Engineer: What is the target, and where does the antibody sit on it?

Analyst: It is a DUF7669 domain-containing protein from Deinococcus, possibly just one domain of it. The site combines a helical surface with neighbouring loops and part of a strand, and includes several arginines.

Engineer: Here is the target sequence: MTCRDEILSVIRRLIQDRPDGEFGLSEVIQAMRTERSPYHKGTIMSYITSFMCANAPSARYRKYNDLERVGRGRYRLREPHWLPS

And here is the starting antibody Fv: VH: EVQLVESGGGLVQPGGSLRLSCAASGFTFSDYSMNWVRQAPGKGLEWVSYIDPDAELIYYADSVKGRFTISRDNAKNSLYLQMNSLRAEDTAVYYCARTNDYDGGSFNFDHWGQGTLVTVSS VL: DIQLTQSPSSLSASVGDRVTITCQASQDIDGDLNWYQQKPGKAPKLLIYDATKLHTGVPSRFSGSGSGTDFTFTISSLQPEDIATYYCQQSDSFPDFTFGGGTKVEIK

Here is the predicted structure of the unmutated complex.
Amino acid sequence: MTCRDEILSVIRRLIQDRPDGEFGLSEVIQAMRTERSPYHKGTIMSYITSFMCANAPSARYRKYNDLERVGRGRYRLREPHWLPS
Amino acid sequence: EVQLVESGGGLVQPGGSLRLSCAASGFTFSDYSMNWVRQAPGKGLEWVSYIDPDAELIYYADSVKGRFTISRDNAKNSLYLQMNSLRAEDTAVYYCARTNDYDGGSFNFDHWGQGTLVTVSS
Amino acid sequence: DIQLTQSPSSLSASVGDRVTITCQASQDIDGDLNWYQQKPGKAPKLLIYDATKLHTGVPSRFSGSGSGTDFTFTISSLQPEDIATYYCQQSDSFPDFTFGGGTKVEIK
Repeated sequence: MTCRDEILSVIRRLIQDRPDGEFGLSEVIQAMRTERSPYHKGTIMSYITSFMCANAPSARYRKYNDLERVGRGRYRLREPHWLPS
Repeated sequence: EVQLVESGGGLVQPGGSLRLSCAASGFTFSDYSMNWVRQAPGKGLEWVSYIDPDAELIYYADSVKGRFTISRDNAKNSLYLQMNSLRAEDTAVYYCARTNDYDGGSFNFDHWGQGTLVTVSS
Repeated sequence: DIQLTQSPSSLSASVGDRVTITCQASQDIDGDLNWYQQKPGKAPKLLIYDATKLHTGVPSRFSGSGSGTDFTFTISSLQPEDIATYYCQQSDSFPDFTFGGGTKVEIK
């Protein structure tokens, strides 16, 4: 399971009962640490803020368009969270 | 106390190579992303390269891409910069800098080493 | 690329003076601006992060303000040990960190 896959799995769980679909960067980090993810905090942070963020200020290092930044440390999943399990 | 100590700088001819090291202590090195930042004599600061804790996200400034390679060894608490095909414009003091622990806001460089001088001259 | 323009490039002031340095970003960077102090022959040292927050151990005479494109760094009462070059740095476009050109502060 890749870091991206773990992040998306955690995000879907965090937002399942949230009308706005928003989450905090720190919530994902905490959840992944609680689940004993092999990925370190700085790696998770880098994935969410740039690698996976469609509107990251620098598109140069973006690879995926999974997330949208909606505020400081605040993000929203761009794809519907009803994806097949 | 957080400490970062760079080494490996020196005088090298254009086209040559150097390997810089940064020894870290006083914190859990494997939790932090790390950077190299350089400063040409009498000039300002220029970010050079970034590496995350798991070495999955590695980025370079355009000016060094293809010539420099950042790496880390978490078991040795060490950060490295392999510099190849060196040019006069690479002459600078090179700093090792730690990216802050996340607290919901910004990336900043909360701890720096004292730097190591690289001089590229004929 | 996000460009940061610092003003002035240098200044000279007396001990006890209020010193103000500005940093202007070429685009809106919200509050993702940091300030560093670099004394001659030394590494930079973080003073202010997130535009307004003091880093641990930084004296209260240092402060920062602003958001968006216009930011201000203030030393409320200049001390002899504050002789340094001050740099702003934006982190909004991670990992393409950009530094301002620096402001050299000297004592008259």

How should I read the results?

Analyst: All structures and outcomes here are computed predictions, not laboratory measurements. Numbering runs sequentially along each chain, without an antibody numbering scheme. Residues marked VH or VL are the antibody's, and the rest are the target's. Each variant is built on, and compared with, the best design so far.

Engineer: What about VH Asp31 to Val with VL Asp92 to Tyr? The first, in CDR-H1, only grazes Arg33, His40 and Gly42. The second, in CDR-L3, rests on Pro57 and forms a salt bridge with Arg69.

Analyst: The pair is predicted to be very damaging and is dropped. No reliable binding arrangement emerges, and this variant alone cannot show which mutation is responsible.

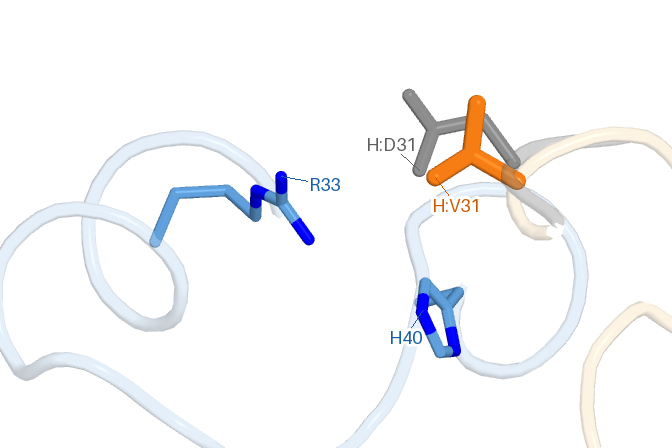
VH Asp31 to Val, overlaid on the earlier pose near target Arg33 and His40, with the old side chain gray, the new one orange and target residues blue. Each close-up shows one of several predicted models, with close polar atoms joined by dashes; some don't hold up in repeat predictions, and the text doesn't count them.

Engineer: VH Leu57 in CDR-H2 lies against Ser46, Tyr47 and Phe51. How does VH Leu57 to Val fare?

Analyst: It is predicted to be tolerated, with no real gain, so leucine stays. Valine reaches the same residues, and VH Tyr59 now meets Phe51. A smaller aliphatic side chain seems sufficient for this partly aromatic patch.

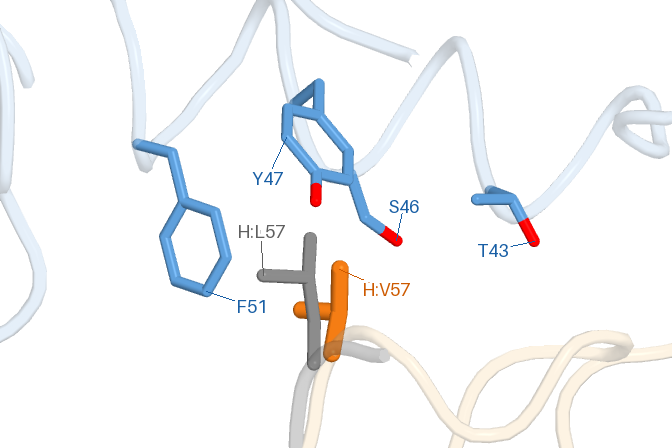
VH Leu57 to Val beside target Ser46, Tyr47 and Phe51.

Engineer: And VH Asp52 to Glu? This CDR-H2 aspartate sits against Thr43 and hydrogen bonds to it.

Analyst: That is expected to reduce affinity sharply, and it is discarded. The antibody cannot be placed with confidence. Since the charge is unchanged, the likely problem is reach: an extra methylene would carry the carboxylate past its partner.

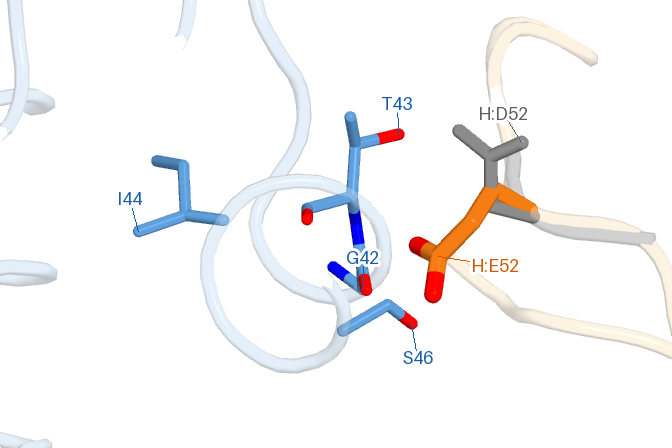
VH Asp52 to Glu, overlaid on the earlier pose near target Gly42, Thr43 and Ser46.

Engineer: What happens with VH Asp54 to Lys and VH Tyr102 to Gly? The CDR-H2 aspartate nestles against Tyr39, His40 and Thr43, hydrogen bonding to His40 and Thr43. The CDR-H3 tyrosine covers Leu25 and Met45.

Analyst: Together they are predicted to be severely damaging, so neither is kept. The complex has no dependable pose. Lysine cannot accept hydrogen bonds as a carboxylate does, and glycine gives up the ring's packing, so either could be at fault.

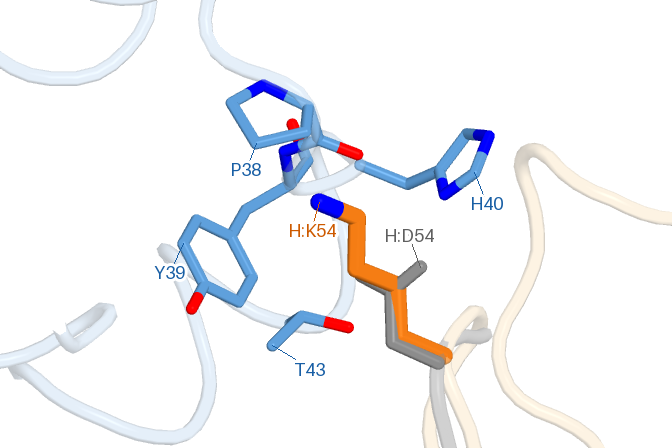
VH Asp54 to Lys near target Tyr39, His40 and Thr43.

Engineer: How about VH Ser30 to Gln, in CDR-H1, where the serine just brushes His40?

Analyst: Affinity is expected to stay about the same, and serine remains. The longer glutamine does settle against His40, but this peripheral contact apparently adds little.

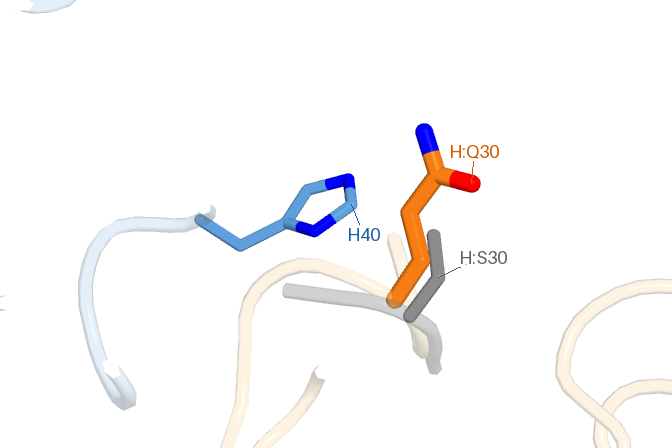
VH Ser30 to Gln beside target His40.

Engineer: VL Asp96 in CDR-L3 hydrogen bonds to Ser58 and Tyr61 and pairs with the charge of Arg60. What does VL Asp96 to His do?

Analyst: It is expected to reduce affinity and is set aside. Histidine hydrogen bonds to Arg60 and Tyr61 and leans on the latter, while VH Asp103 gains a hydrogen bond to Ser26. The salt bridge and Ser58 bond disappear, though that need not be the cause. The bulkier ring may simply suit this spot poorly.

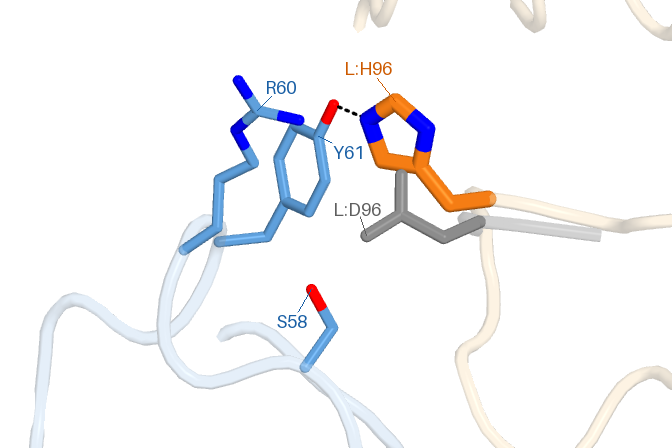
VL Asp96 to His among target Ser58, Arg60 and Tyr61.

Engineer: What of VH Asp54 to Glu, at the aspartate that engages Tyr39, His40 and Thr43?

Analyst: The mutation is predicted to be highly damaging and is not retained. No convincing complex forms, even with the charge preserved. The hydrogen bonds to His40, including its backbone, and to Thr43 probably depend on aspartate's short length.

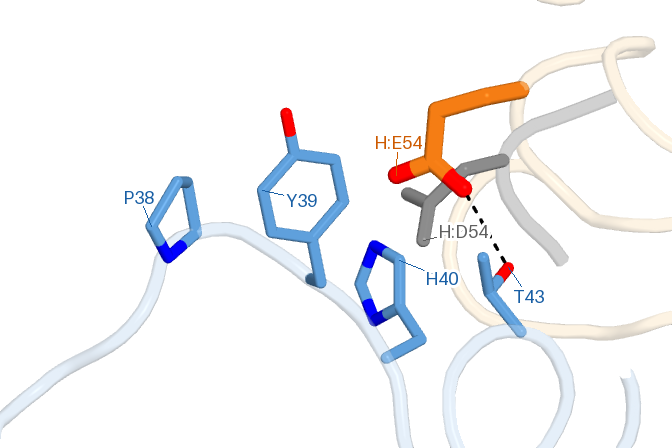
VH Asp54 to Glu near target Tyr39, His40 and Thr43.

Engineer: Take VH Ser33 to Gly with VH Pro53 to Glu. The CDR-H1 serine lightly touches Gly42 and Ser46, and the CDR-H2 proline fits against His40, Gly42 and Thr43.

Analyst: This combination is expected to reduce affinity greatly, so it is dropped. Its placement on the target is uncertain. Losing proline may loosen the loop between VH Asp52 and VH Asp54, and glutamate adds charge to an already acidic stretch, but the glycine could also contribute.

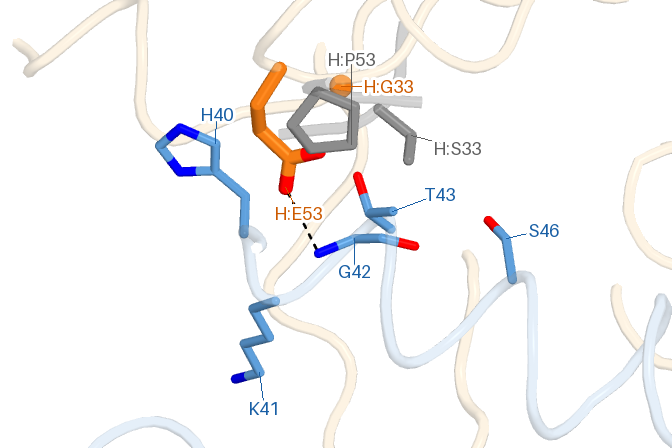
VH Pro53 to Glu and VH Ser33 to Gly near target His40, Gly42, Thr43 and Ser46.

Engineer: And VH Asp54 to Gly with VH Ser106 to Asp? The aspartate bonds to His40 and Thr43, while the CDR-H3 serine hardly reaches Arg72.

Analyst: These are predicted to be strongly damaging as a pair, and neither carries forward. No trustworthy pose is found. Glycine removes the hydrogen-bonding side chain, a plausible cause, although the new aspartate's effect cannot be separated out.

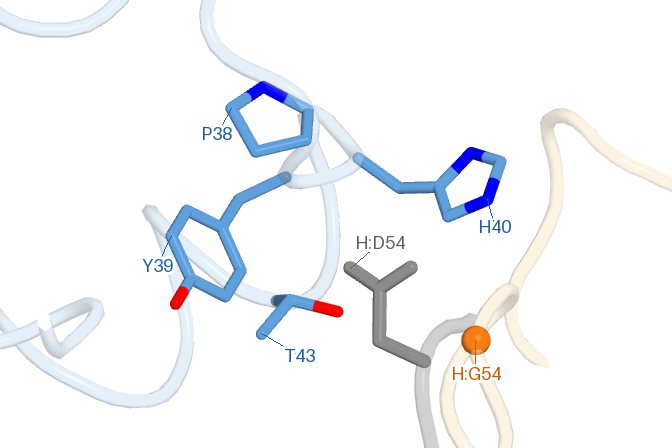
VH Asp54 to Gly near target Tyr39, His40 and Thr43.

Engineer: What about VL Asp96 to Val, replacing the partner of Ser58, Arg60 and Tyr61?

Analyst: It is predicted to be tolerated, with no advantage, so aspartate stays. Valine merely skims Ser58 and makes none of the polar contacts. The salt bridge therefore looks dispensable, perhaps because water competes for those charges, and histidine's problem is more likely its shape.

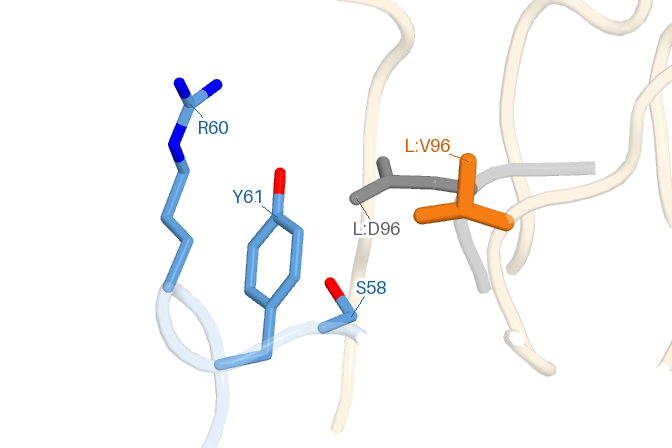
VL Asp96 to Val near target Ser58, Arg60 and Tyr61.

Engineer: How does VH Asp54 to Lys do alongside VL Asp92 to Leu? The former aspartate bonds to His40 and Thr43, and the latter contacts Pro57 and Arg69.

Analyst: The variant is expected to reduce affinity drastically and is discarded. It lacks a credible pose. Leucine's share is unknown, but every variant replacing VH Asp54 has ended this way, which points toward the lysine.

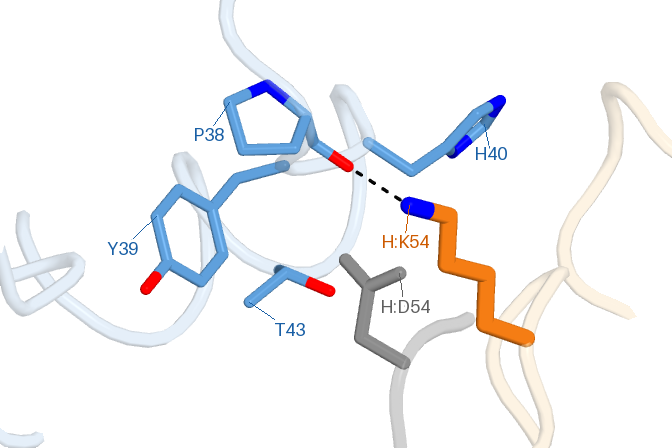
VH Asp54 to Lys shown with target Tyr39, His40 and Thr43.

Engineer: Consider VL Asp32 to Tyr with VL Asp92 to Tyr. The first, in CDR-L1, forms salt bridges with Arg69 and Arg72. The second pairs with Arg69 and touches Pro57.

Analyst: The pair is expected to enhance affinity and becomes the best design so far. VL Tyr32 lies against Arg72, and VL Tyr92 against Pro57 and Arg69. VH Asp101 gains contact with Met45, while the VL Gly31 backbone loses its hydrogen bond to Arg72.

Aromatic rings can pack along arginine and proline, which may outweigh the lost salt bridges, though neither mutation can be credited alone. The result also casts suspicion on VH Asp31 to Val in the first variant.

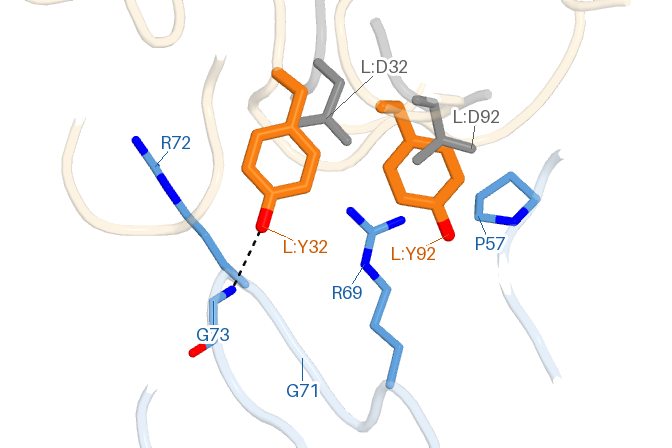
VL Asp32 to Tyr and VL Asp92 to Tyr around target Pro57, Arg69 and Arg72.

Engineer: VH Asp101 in CDR-H3 now rests against Met45. What does VH Asp101 to Trp do?

Analyst: It is predicted to be highly advantageous and joins the best design so far. Tryptophan packs against Met45, and its backbone hydrogen bonds to Lys41. VH Glu56 gains packing with Thr43 and Tyr47. Meanwhile, VH Tyr59 loses a hydrogen bond to Ser50, VH Phe107 leaves Met45, and VL Asp50 stops packing against Arg72. A broad indole probably covers the nonpolar methionine much better than a carboxylate can.

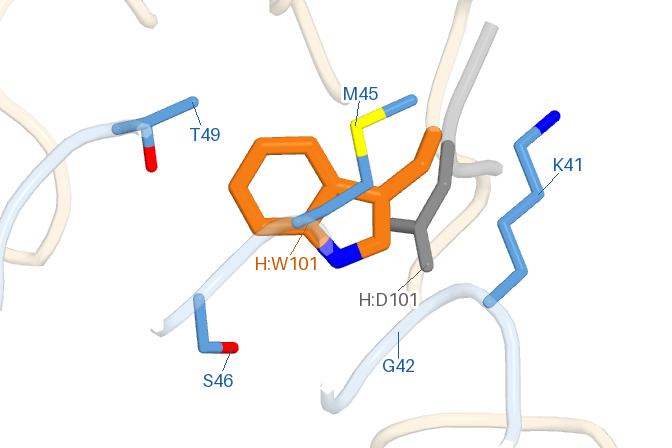
VH Asp101 to Trp beside target Lys41 and Met45.

Engineer: What about VH Gly104 to Ala with VL Ser93 to Leu? The CDR-H3 glycine makes a backbone-to-backbone hydrogen bond with Gly73, and the CDR-L3 serine only grazes Pro57 and Ser58.

Analyst: Together they are expected to reduce affinity, so both are left out. Alanine keeps the Gly73 bond and adds contact with Arg72, while leucine sits against Pro57 and Ser58. These contacts do not explain the decline, and either mutation could cause it.

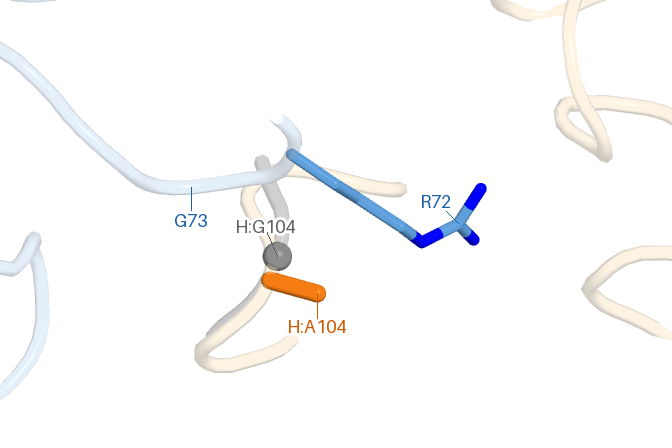
VH Gly104 to Ala near target Arg72 and Gly73.

Engineer: And VH Asp31 to Leu? The aspartate makes only a glancing contact with His40.

Analyst: That is predicted to be severely damaging, and aspartate stays. No well-defined complex remains, which so faint a contact cannot explain. Together with the valine variant, it suggests that this position is ill suited to hydrophobic replacements.

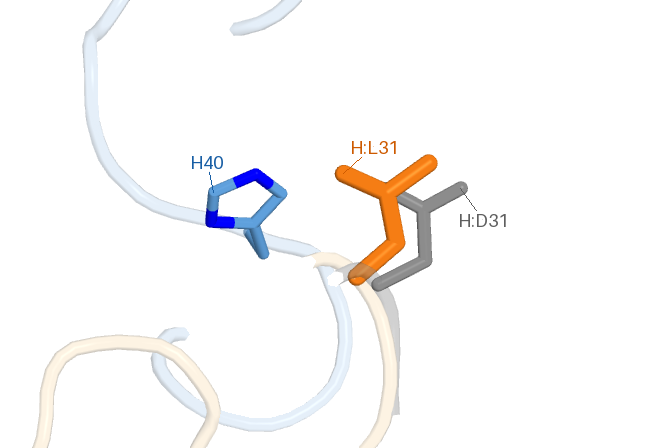
VH Asp31 to Leu, overlaid on the earlier pose near target His40.

Engineer: How does VH Leu57 to Trp fare, where leucine meets Ser46, Tyr47 and Phe51?

Analyst: It is expected to reduce affinity and is not kept. Tryptophan touches the same residues, but VH Glu56 loses its packing with Tyr47, and the VH Tyr60 backbone loses its hydrogen bond to Tyr61. Since valine fits here, the large ring probably pushes its neighbours out of place.

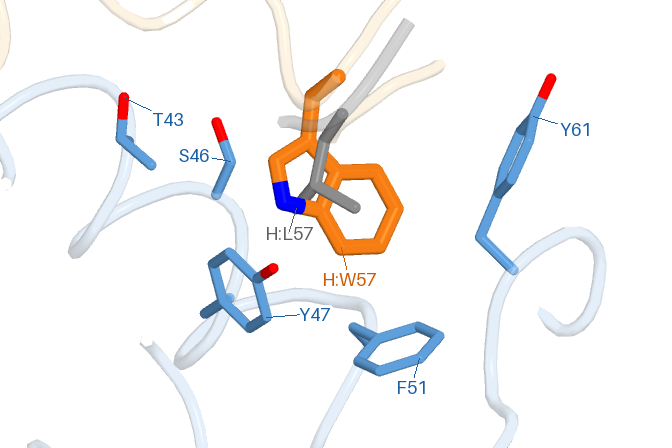
VH Leu57 to Trp near target Ser46, Tyr47, Phe51 and Tyr61.

Engineer: What of VL Phe97 to Thr? This CDR-L3 phenylalanine has no consistent contact with the target.

Analyst: The mutation is predicted to be advantageous and is carried forward. Threonine makes no lasting contact either, but neighbouring VL Asp96 now packs against Tyr61. The effect is presumably indirect, perhaps through the way the loop settles.

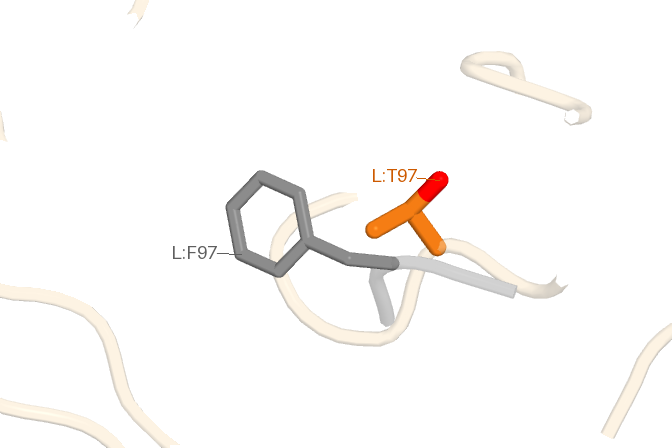
VL Phe97 to Thr, with no target residue close enough to be drawn.

Engineer: Which design comes out best overall?

Analyst: It combines VH Asp101 to Trp, VL Asp32 to Tyr, VL Asp92 to Tyr and VL Phe97 to Thr. Its interface is modelled with confidence, and it is expected to bind much better than the starting antibody.

Its sequence is: VH: EVQLVESGGGLVQPGGSLRLSCAASGFTFSDYSMNWVRQAPGKGLEWVSYIDPDAELIYYADSVKGRFTISRDNAKNSLYLQMNSLRAEDTAVYYCARTNWYDGGSFNFDHWGQGTLVTVSS VL: DIQLTQSPSSLSASVGDRVTITCQASQDIDGYLNWYQQKPGKAPKLLIYDATKLHTGVPSRFSGSGSGTDFTFTISSLQPEDIATYYCQQSYSFPDTTFGGGTKVEIK

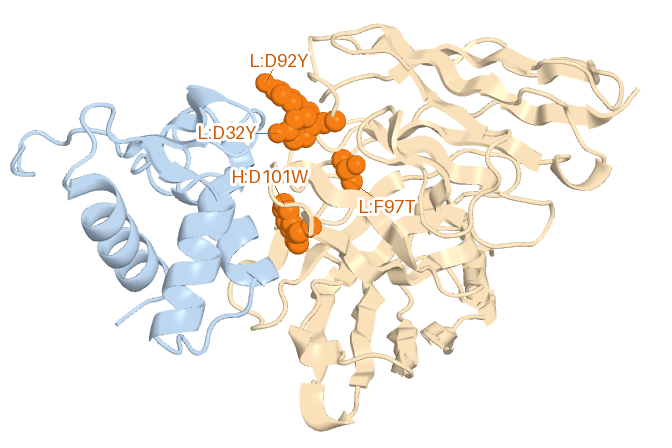
The whole final complex, with the target pale blue, the antibody pale orange and side chains that differ from the start as orange spheres.

Engineer: So what does this target want from a binder?

Analyst: The predictions favor short hydrogen-bonding side chains at His40 and Thr43, supplied by VH Asp52 and VH Asp54, with VH Pro53 between them. They favor a large aromatic over Met45, as with VH Trp101, and a modest aliphatic residue against Tyr47 and Phe51, such as VH Leu57 or valine.

Around Pro57, Arg69 and Arg72, VL Tyr32 and VL Tyr92 together are preferred to the original aspartates, so a basic patch does not always call for acids. Near Arg60, VL Asp96 can give way to valine, and the adjacent VL Thr97 is preferred to phenylalanine.

The predictions argue against lengthening either CDR-H2 aspartate, putting bulky rings in place of VH Leu57 or VL Asp96, and making VH Asp31 hydrophobic, however slight its contact appears.